Biochemist: How does an antibody grip a site that is mostly loops, rich in aspartate and asparagine, with an arginine and some hydrophobic side chains mixed in? Burying polar groups costs them their water, so they need partners. The target is a divergent AAA domain protein from Bacillota, possibly just one domain of it.

The target sequence is: MVDDVYKEVIAFANTNGGVIYIGYDNNGNSIGIDDVDATYTRLTNGIRDAISPDVTMFVHYTLQENKTIRVDVKEGSYKPYYLKTKGLKPSGVYVRQGASLAQA

The starting antibody Fv is: VH: EVQLVESGGGLVQPGGSLRLSCAASGFTFSDYWIHWVRQAPGKGLEWVARIDPIMGNTRYADSVKGRFTISADTSKNTAYLQMNSLRAEDTAVYYCSRSKVFYVRRLDVWGQGTLVTVSS VL: DIQMTQSPSSLSASVGDRVTITCRASQDVNLNVAWYQQKPGKAPKLLIYSASNLQSGVPSRFSGSRSGTDFTLTISSLQPEDFATYYCQQNYQSPYTFGQGTKVEIK

Computed backbone of the complex, before any changes:
Amino acid sequence: MVDDVYKEVIAFANTNGGVIYIGYDNNGNSIGIDDVDATYTRLTNGIRDAISPDVTMFVHYTLQENKTIRVDVKEGSYKPYYLKTKGLKPSGVYVRQGASLAQA
Amino acid sequence: EVQLVESGGGLVQPGGSLRLSCAASGFTFSDYWIHWVRQAPGKGLEWVARIDPIMGNTRYADSVKGRFTISADTSKNTAYLQMNSLRAEDTAVYYCSRSKVFYVRRLDVWGQGTLVTVSS
Amino acid sequence: DIQMTQSPSSLSASVGDRVTITCRASQDVNLNVAWYQQKPGKAPKLLIYSASNLQSGVPSRFSGSRSGTDFTLTISSLQPEDFATYYCQQNYQSPYTFGQGTKVEIK
């Protein structure tokens, strides 16, 4: 599982929301995603299936013309959000501290 | 430690078949596309195929389309390359490698390779 | 298919030399080029990804750059362990083609 993306969604849903970009390098340059349609489907299914409570009402996906994916995450209404595989405990709950990801 | 180990290489006659395995350990197998890359003796690298183990979608080089099939078994953390209708030009060391899904930009870990020899 | 034309095919250099290897893509690949090092009898090792990003554990004497469809691997001061064959690869779209390689030899 690509837990890092799911952890970012959880952290934003548990805090004030935010935006995740898929297909960019560490310097912010667009590099794109090969097989972007299949990757989009895997991402949307993965976020729905990996996170509890249901986060889908708070996540919006945009498949962009440059073969990248923008993921807009709103602040969730049913905090705390967590990874289903870890359960509702500190190791499965994530928050943002400024620009940093932290376990709760 | 993150590791990929190829197996199944050997000597085979033209027109024959062989199945290679790529056993993965030390990482979440389903987070990665698995690739096969081959290298003929004294020659450069040639990308062969890749698979998304979760979605099952595949891509192939033109030189192997219709003859080779890549597959994966996530319960065994293993990818396979079924090679049919083998030709002399398929003689190579076959490496497996990985690239991370969502951030596909590099083959960061490689196995040691397995030799396939296609000869009469 | 995207062709990756690598030059030179071989070069001779001394320890301490600056070495430059180039790779030209036949069409735009954005930044989607990686560079690999391969020593005889060994698997390739990733050096550079996304044209200019240094892989973890790779010495800082290695660098990569892009100008349009021309990509460059530079070794700022060649070391004894750098005598190897170097490959570029585009990973913009399948098939993810490699350049033909550049063998770096002792002068």

Structural biologist: Every structure and binding effect here is a computed estimate, untested by experiment. Numbering runs sequentially along each chain. Each mutant is built on, and compared with, the best design so far, the incumbent.

Biochemist: Light-chain Tyr96, in CDR-L3, hydrogen-bonds to and packs against target Asp34. With Y96W, is the binder predicted to become less sticky?

Structural biologist: No, much stickier, and this becomes the incumbent. Trp96 keeps the hydrogen bond, though not the packing. Light-chain Ser94 gains a backbone bond to target Asp34, light-chain Ser50 bonds to target Asp25, and heavy-chain Phe102 reaches target Ile22. The larger ring may seat the whole interface better.

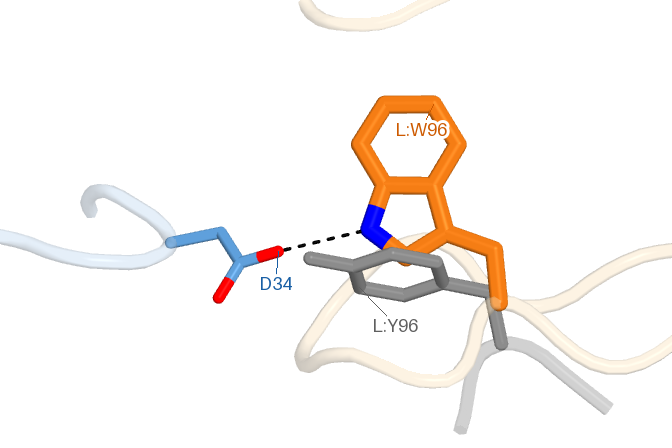
Light-chain Y96W beside target Asp34, with the old side chain gray, the new one orange and target residues blue. The close-ups each come from a single predicted structure, whose polar contacts are dashed; the text counts only contacts that most of the models share.

Biochemist: Light-chain Ser94 bonds to target Asp34 through both backbone and side chain. Up, down or flat: predicted binding after S94N?

Structural biologist: Sharply down. No reliable binding pose emerges, so I can only suspect that the longer amide doesn't fit where the small hydroxyl does.

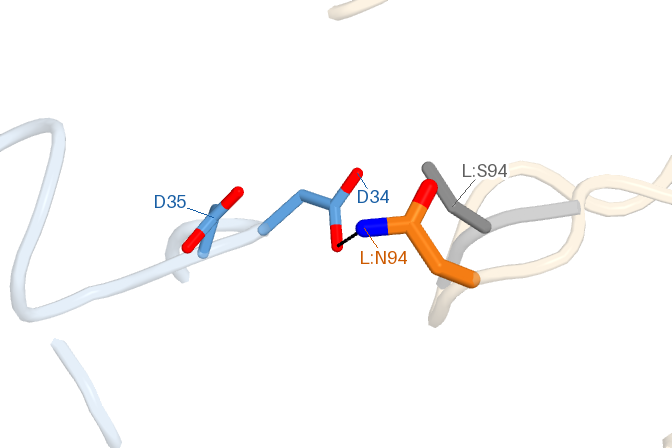
Light-chain S94N with target Asp34 and Asp35.

Biochemist: Heavy-chain Ile54, in CDR-H2, rests against target Arg42. What does I54N do to predicted affinity?

Structural biologist: Reduces it. Asn54 still packs there and adds a hydrogen bond, but heavy-chain Asp52 stops packing on that arginine. The new bond probably doesn't repay desolvating an amide and losing hydrophobic cover.

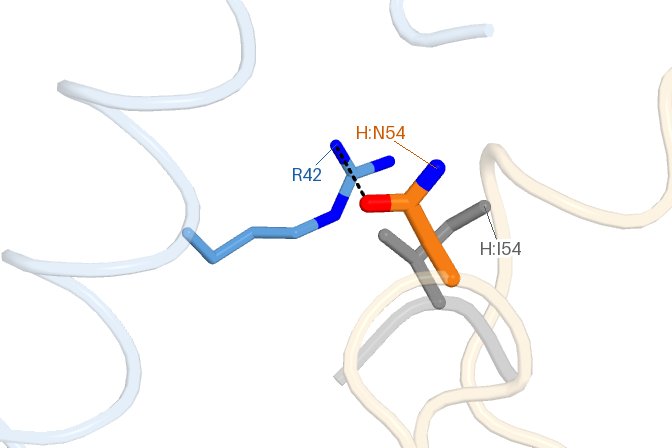
Heavy-chain I54N beside target Arg42.

Biochemist: Back to light-chain Ser94 and its bonds to target Asp34. Is S94T bad news for modelled binding?

Structural biologist: Yes, binding suffers. Thr94 only grazes Asp34, and although heavy-chain Arg50 gains a salt bridge to that aspartate, light-chain Ser50 loses target Asp25. Like asparagine, threonine may be too bulky for the serine's bonding geometry.

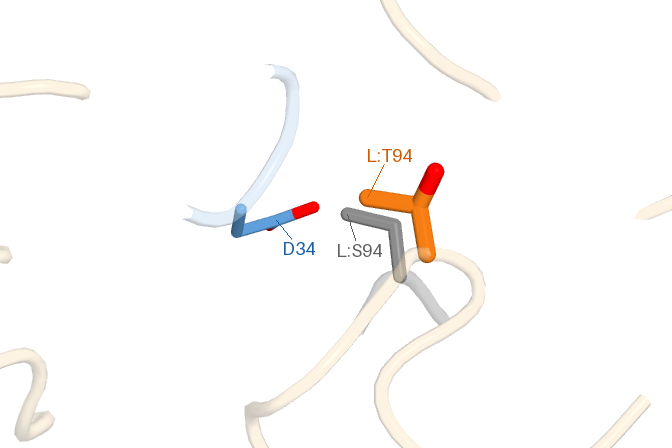
Light-chain S94T beside target Asp34.

Biochemist: Light-chain Tyr92, also in CDR-L3, just brushes target Ile31 and Asp34. Is the Y92S mutant expected to be less sticky?

Structural biologist: No, stickier, so the incumbent now carries light-chain Y96W/Y92S. Ser92 itself hardly touches Asp34, but heavy-chain Asp31 and Lys100 gain packing on target Val2 and Met1, respectively. Removing an underused ring may let the antibody settle, though the local contacts don't explain the gain.

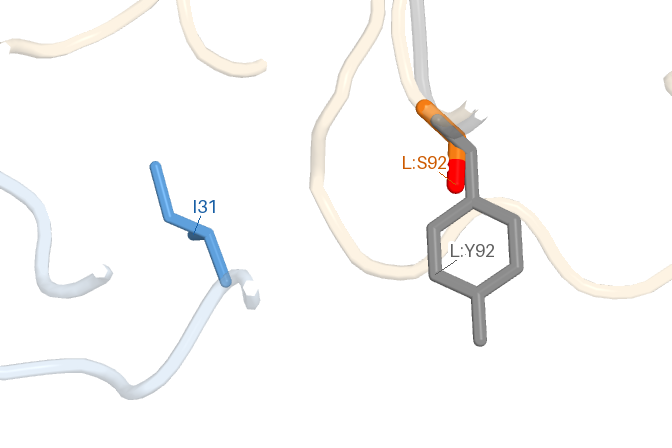
Light-chain Y92S near target Ile31.

Biochemist: Heavy-chain Thr28, in CDR-H1, has no consistent contact with the target. Which way does predicted binding go after T28R?

Structural biologist: It's flat, so the incumbent stays. Arg28 only skims target Asp4, while heavy-chain Lys100 and Tyr103 lose their packing on target Met1. An opposite charge merely nearby seems to earn little.

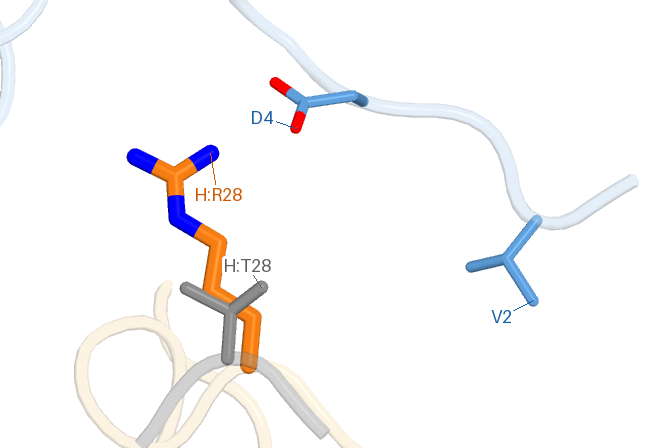
Heavy-chain T28R with target Val2 and Asp4.

Biochemist: Heavy-chain Val104, in CDR-H3, sits against target Asp25 and Ile31. What does V104L do to computed affinity?

Structural biologist: Lowers it. Leu104 keeps Asp25 but loses Ile31. Heavy-chain Tyr103 also stops packing on target Val5, and light-chain Tyr49 loses its bond to target Asn26. The extra length probably pushes neighbouring contacts out of register.

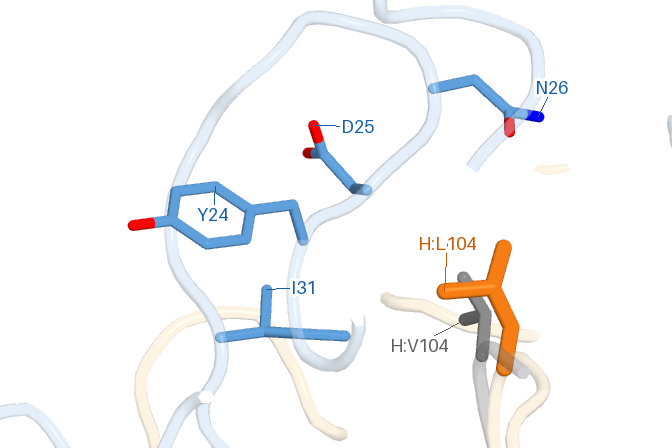
Heavy-chain V104L among target Tyr24, Asp25, Asn26 and Ile31.

Biochemist: Light-chain Asn53, in CDR-L2, lightly touches target Asn26 and Asn27. Does N53S hurt predicted binding?

Structural biologist: No, it's neutral, and isn't kept. Ser53 has no lasting contact. Heavy-chain Tyr103 gains backbone partners at target Asp3 and Asp4, while packing on target Met1 and Val2 diminishes. The asparagine apparently contributes little.

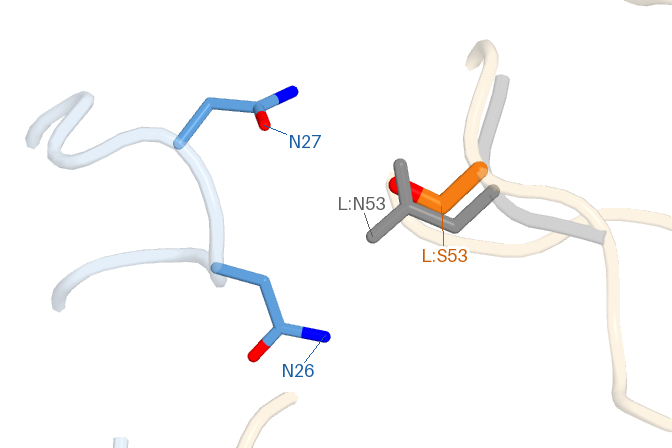
Light-chain N53S near target Asn26 and Asn27.

Biochemist: Heavy-chain Arg105, in CDR-H3, bonds to the backbone of target Gly32 and lies against target Ile33 and Asp34. Does R105S make the modelled binder less sticky?

Structural biologist: Yes, far less. Ser105 scarcely reaches Asp34. Heavy-chain Trp33 shifts from target Asp34 to Ala38, heavy-chain Asn57 loses target Asp35, and heavy-chain Met55 loses target Thr41. Arginine's reach and charge likely anchor this acidic loop.

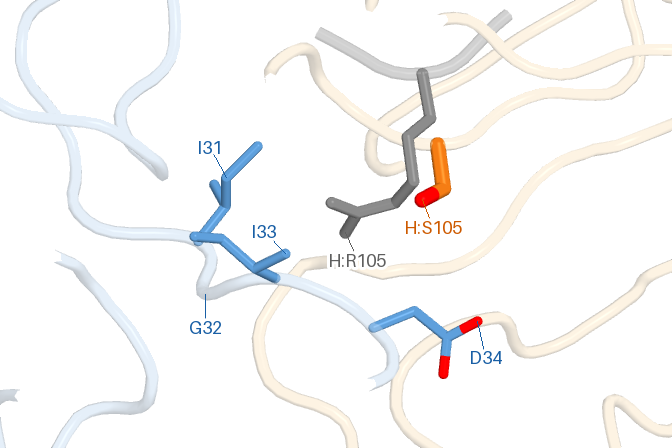
Heavy-chain R105S alongside target Ile31, Gly32, Ile33 and Asp34.

Biochemist: Heavy-chain Thr28 again, with no regular target partner. Is predicted binding up, down or flat after T28M?

Structural biologist: Flat, so threonine stays. Met28 finds no partner either, and light-chain Tyr49 loses its bond to target Asn26. With arginine also neutral, position 28 seems to lie outside the working interface.

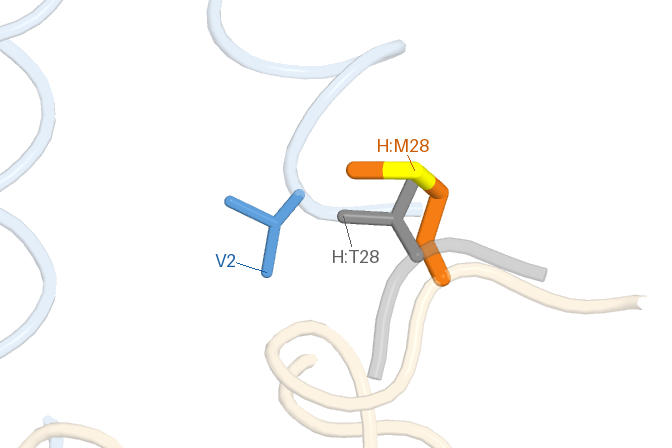
Heavy-chain T28M near target Val2.

Biochemist: Heavy-chain Tyr103 packs against target Met1 and Val5 and bonds to the Val5 backbone. What is Y103F expected to do to affinity?

Structural biologist: Leave it about the same, so the swap isn't adopted. Phe103 keeps only Met1. Perhaps the bond to Val5 barely outweighs the cost of taking those polar groups out of water.

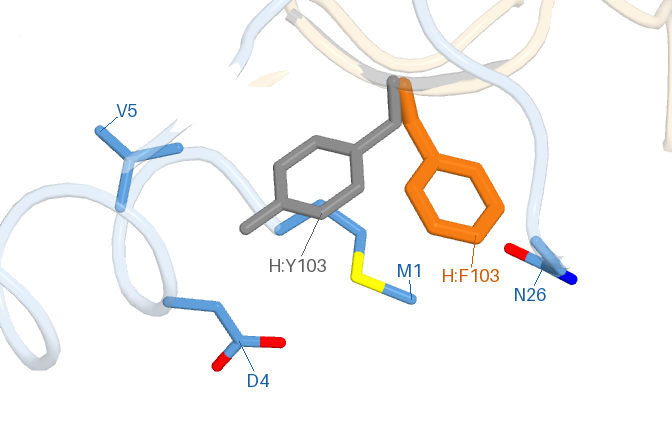
Heavy-chain Y103F with target Met1, Asp4, Val5 and Asn26.

Biochemist: Heavy-chain Asp52, in CDR-H2, packs against target Arg42 and forms a salt bridge with it. Is D52W bad news in the predictions?

Structural biologist: Yes, very. The complex has no trustworthy pose. Tryptophan removes the countercharge and adds considerable bulk, and either could be responsible.

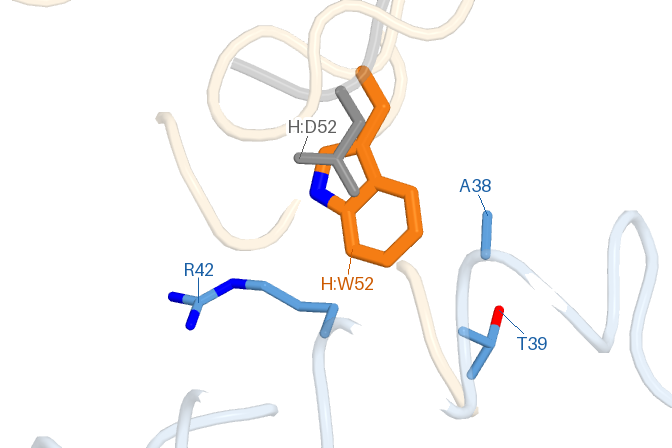
Heavy-chain D52W with target Ala38, Thr39 and Arg42.

Biochemist: Heavy-chain Arg59, in the same loop, forms a salt bridge with target Asp35. Is R59K predicted to be less sticky?

Structural biologist: No, about equally sticky, and the incumbent stands. Lys59 makes only glancing contact with Asp35. This bridge looks dispensable, perhaps because the positive charge remains and heavy-chain Arg50 still pairs with that aspartate.

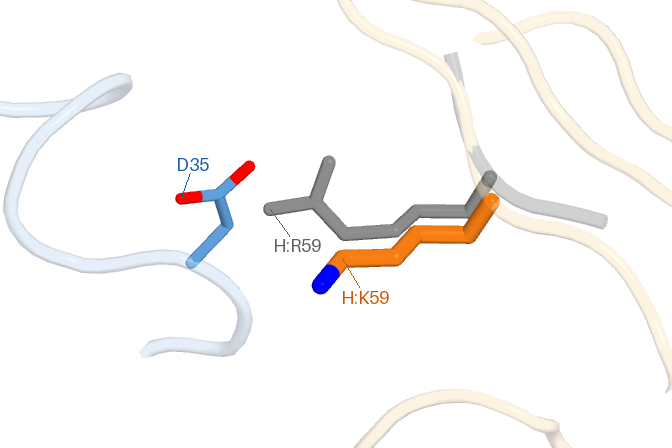
Heavy-chain R59K beside target Asp35.

Biochemist: Take heavy-chain Arg50, then, with its own bridge to target Asp35. Where does computed binding go after R50H?

Structural biologist: Steeply down. His50 loses the bridge and merely brushes target Asp34. Heavy-chain Asn57 also lets go of Asp35, and heavy-chain Tyr103 of target Met1. Histidine, shorter and mostly uncharged, probably cannot hold the aspartate in place.

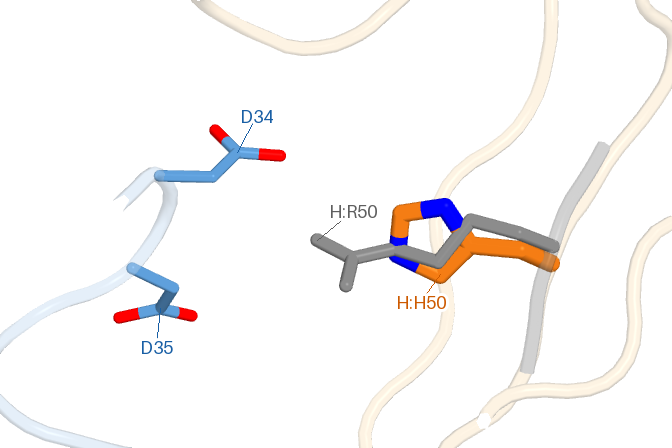
Heavy-chain R50H with target Asp34 and Asp35.

Biochemist: Light-chain Tyr49, a framework residue, hydrogen-bonds to target Asn26. How does Y49Q affect predicted affinity?

Structural biologist: It's essentially unchanged, so tyrosine remains. Gln49 barely meets Asn26. Water may replace the lost bond at little cost.

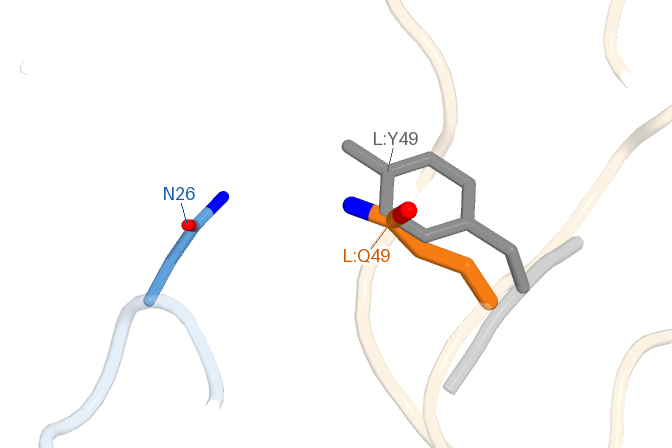
Light-chain Y49Q beside target Asn26.

Biochemist: Heavy-chain Val101, in CDR-H3, leans on target Arg42. Does V101D spell trouble for modelled binding?

Structural biologist: Yes, serious trouble, with no dependable pose to inspect. Although aspartate complements arginine in charge, this spot probably needs nonpolar packing, and a carboxylate close to heavy-chain Asp52 could be costly to bury.

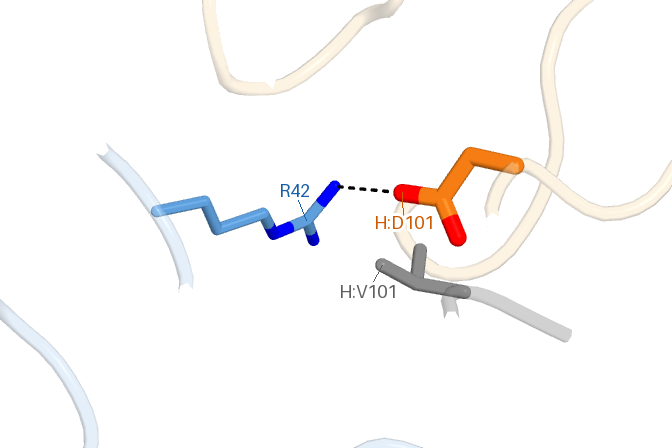
Heavy-chain V101D near target Arg42.

Biochemist: Return to heavy-chain Val104, against target Asp25 and Ile31. Is V104Y expected to make the binder less sticky?

Structural biologist: Yes, much less. Yet Tyr104 keeps both contacts and adds packing and hydrogen bonds with target Asn26. Meanwhile light-chain Tyr49 loses Asn26, and heavy-chain Asp31 and Lys100 lose target Val2 and Met1. As with leucine, extra bulk seems to disturb the wider fit, whatever it gains locally.

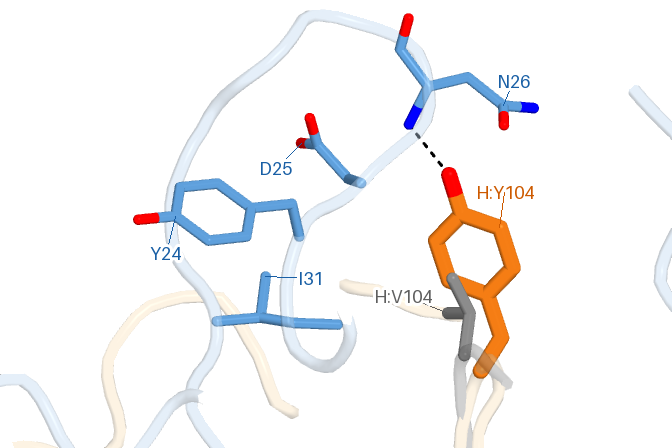
Heavy-chain V104Y among target Tyr24, Asp25, Asn26 and Ile31.

Biochemist: Light-chain Leu31, in CDR-L1, packs against target Asn29 and Ile31. Up, down or flat for predicted binding with L31D?

Structural biologist: Down. The aspartate gives up that packing and lands near target Asp25, so charge repulsion likely compounds the loss of hydrophobic contact.

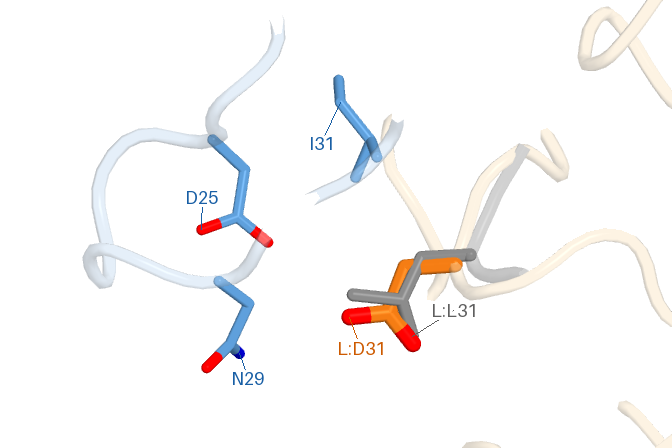
Light-chain L31D with target Asp25, Asn29 and Ile31.

Biochemist: Which design comes out best overall?

Structural biologist: Light-chain Y96W/Y92S, with the heavy chain unchanged. It is predicted to bind far better than the starting antibody, though confidence in its modelled interface is only moderate.

Its sequence is: VH: EVQLVESGGGLVQPGGSLRLSCAASGFTFSDYWIHWVRQAPGKGLEWVARIDPIMGNTRYADSVKGRFTISADTSKNTAYLQMNSLRAEDTAVYYCSRSKVFYVRRLDVWGQGTLVTVSS VL: DIQMTQSPSSLSASVGDRVTITCRASQDVNLNVAWYQQKPGKAPKLLIYSASNLQSGVPSRFSGSRSGTDFTLTISSLQPEDFATYYCQQNSQSPWTFGQGTKVEIK

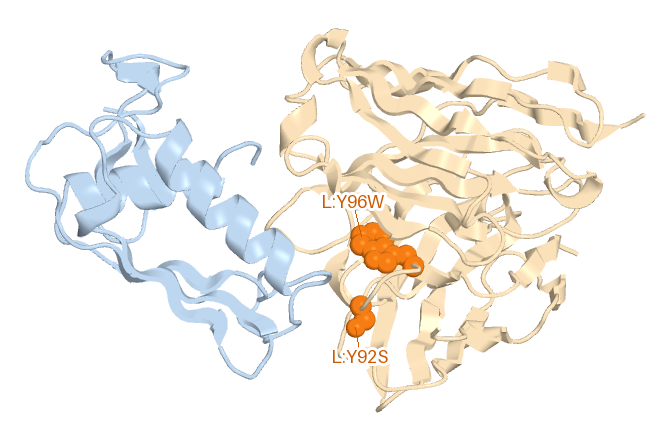
The whole final complex, with the target pale blue, the binder pale orange and side chains that differ from the start as orange spheres.

Biochemist: So what does this target want from a binder?

Structural biologist: Along the target's Gly32 to Asp35 loop, the predictions favor long, positive side chains at heavy-chain Arg50 and Arg105. Target Asp34 also suits the hydrogen-bond donors of light-chain Trp96 and Ser94, with small Ser92 nearby.

At target Arg42, they favor the countercharge of heavy-chain Asp52, backed by nonpolar heavy-chain Ile54 and Val101. Heavy-chain Phe102 packs against Arg42 and the target's Val5, Ile22 and Leu43, though no swap tests it. Target Ile31 suits compact heavy-chain Val104 and hydrophobic light-chain Leu31.

Heavy-chain positions 28, 59 and 103 and light-chain positions 49 and 53 tolerate the swaps tried, without predicted gain. The predictions argue against enlarging light-chain Ser94 or heavy-chain Asp52 and Val104, shortening the arginines at heavy-chain 50 and 105, placing an acid near target Asp25, and trading nonpolar packing on target Arg42 for polar groups.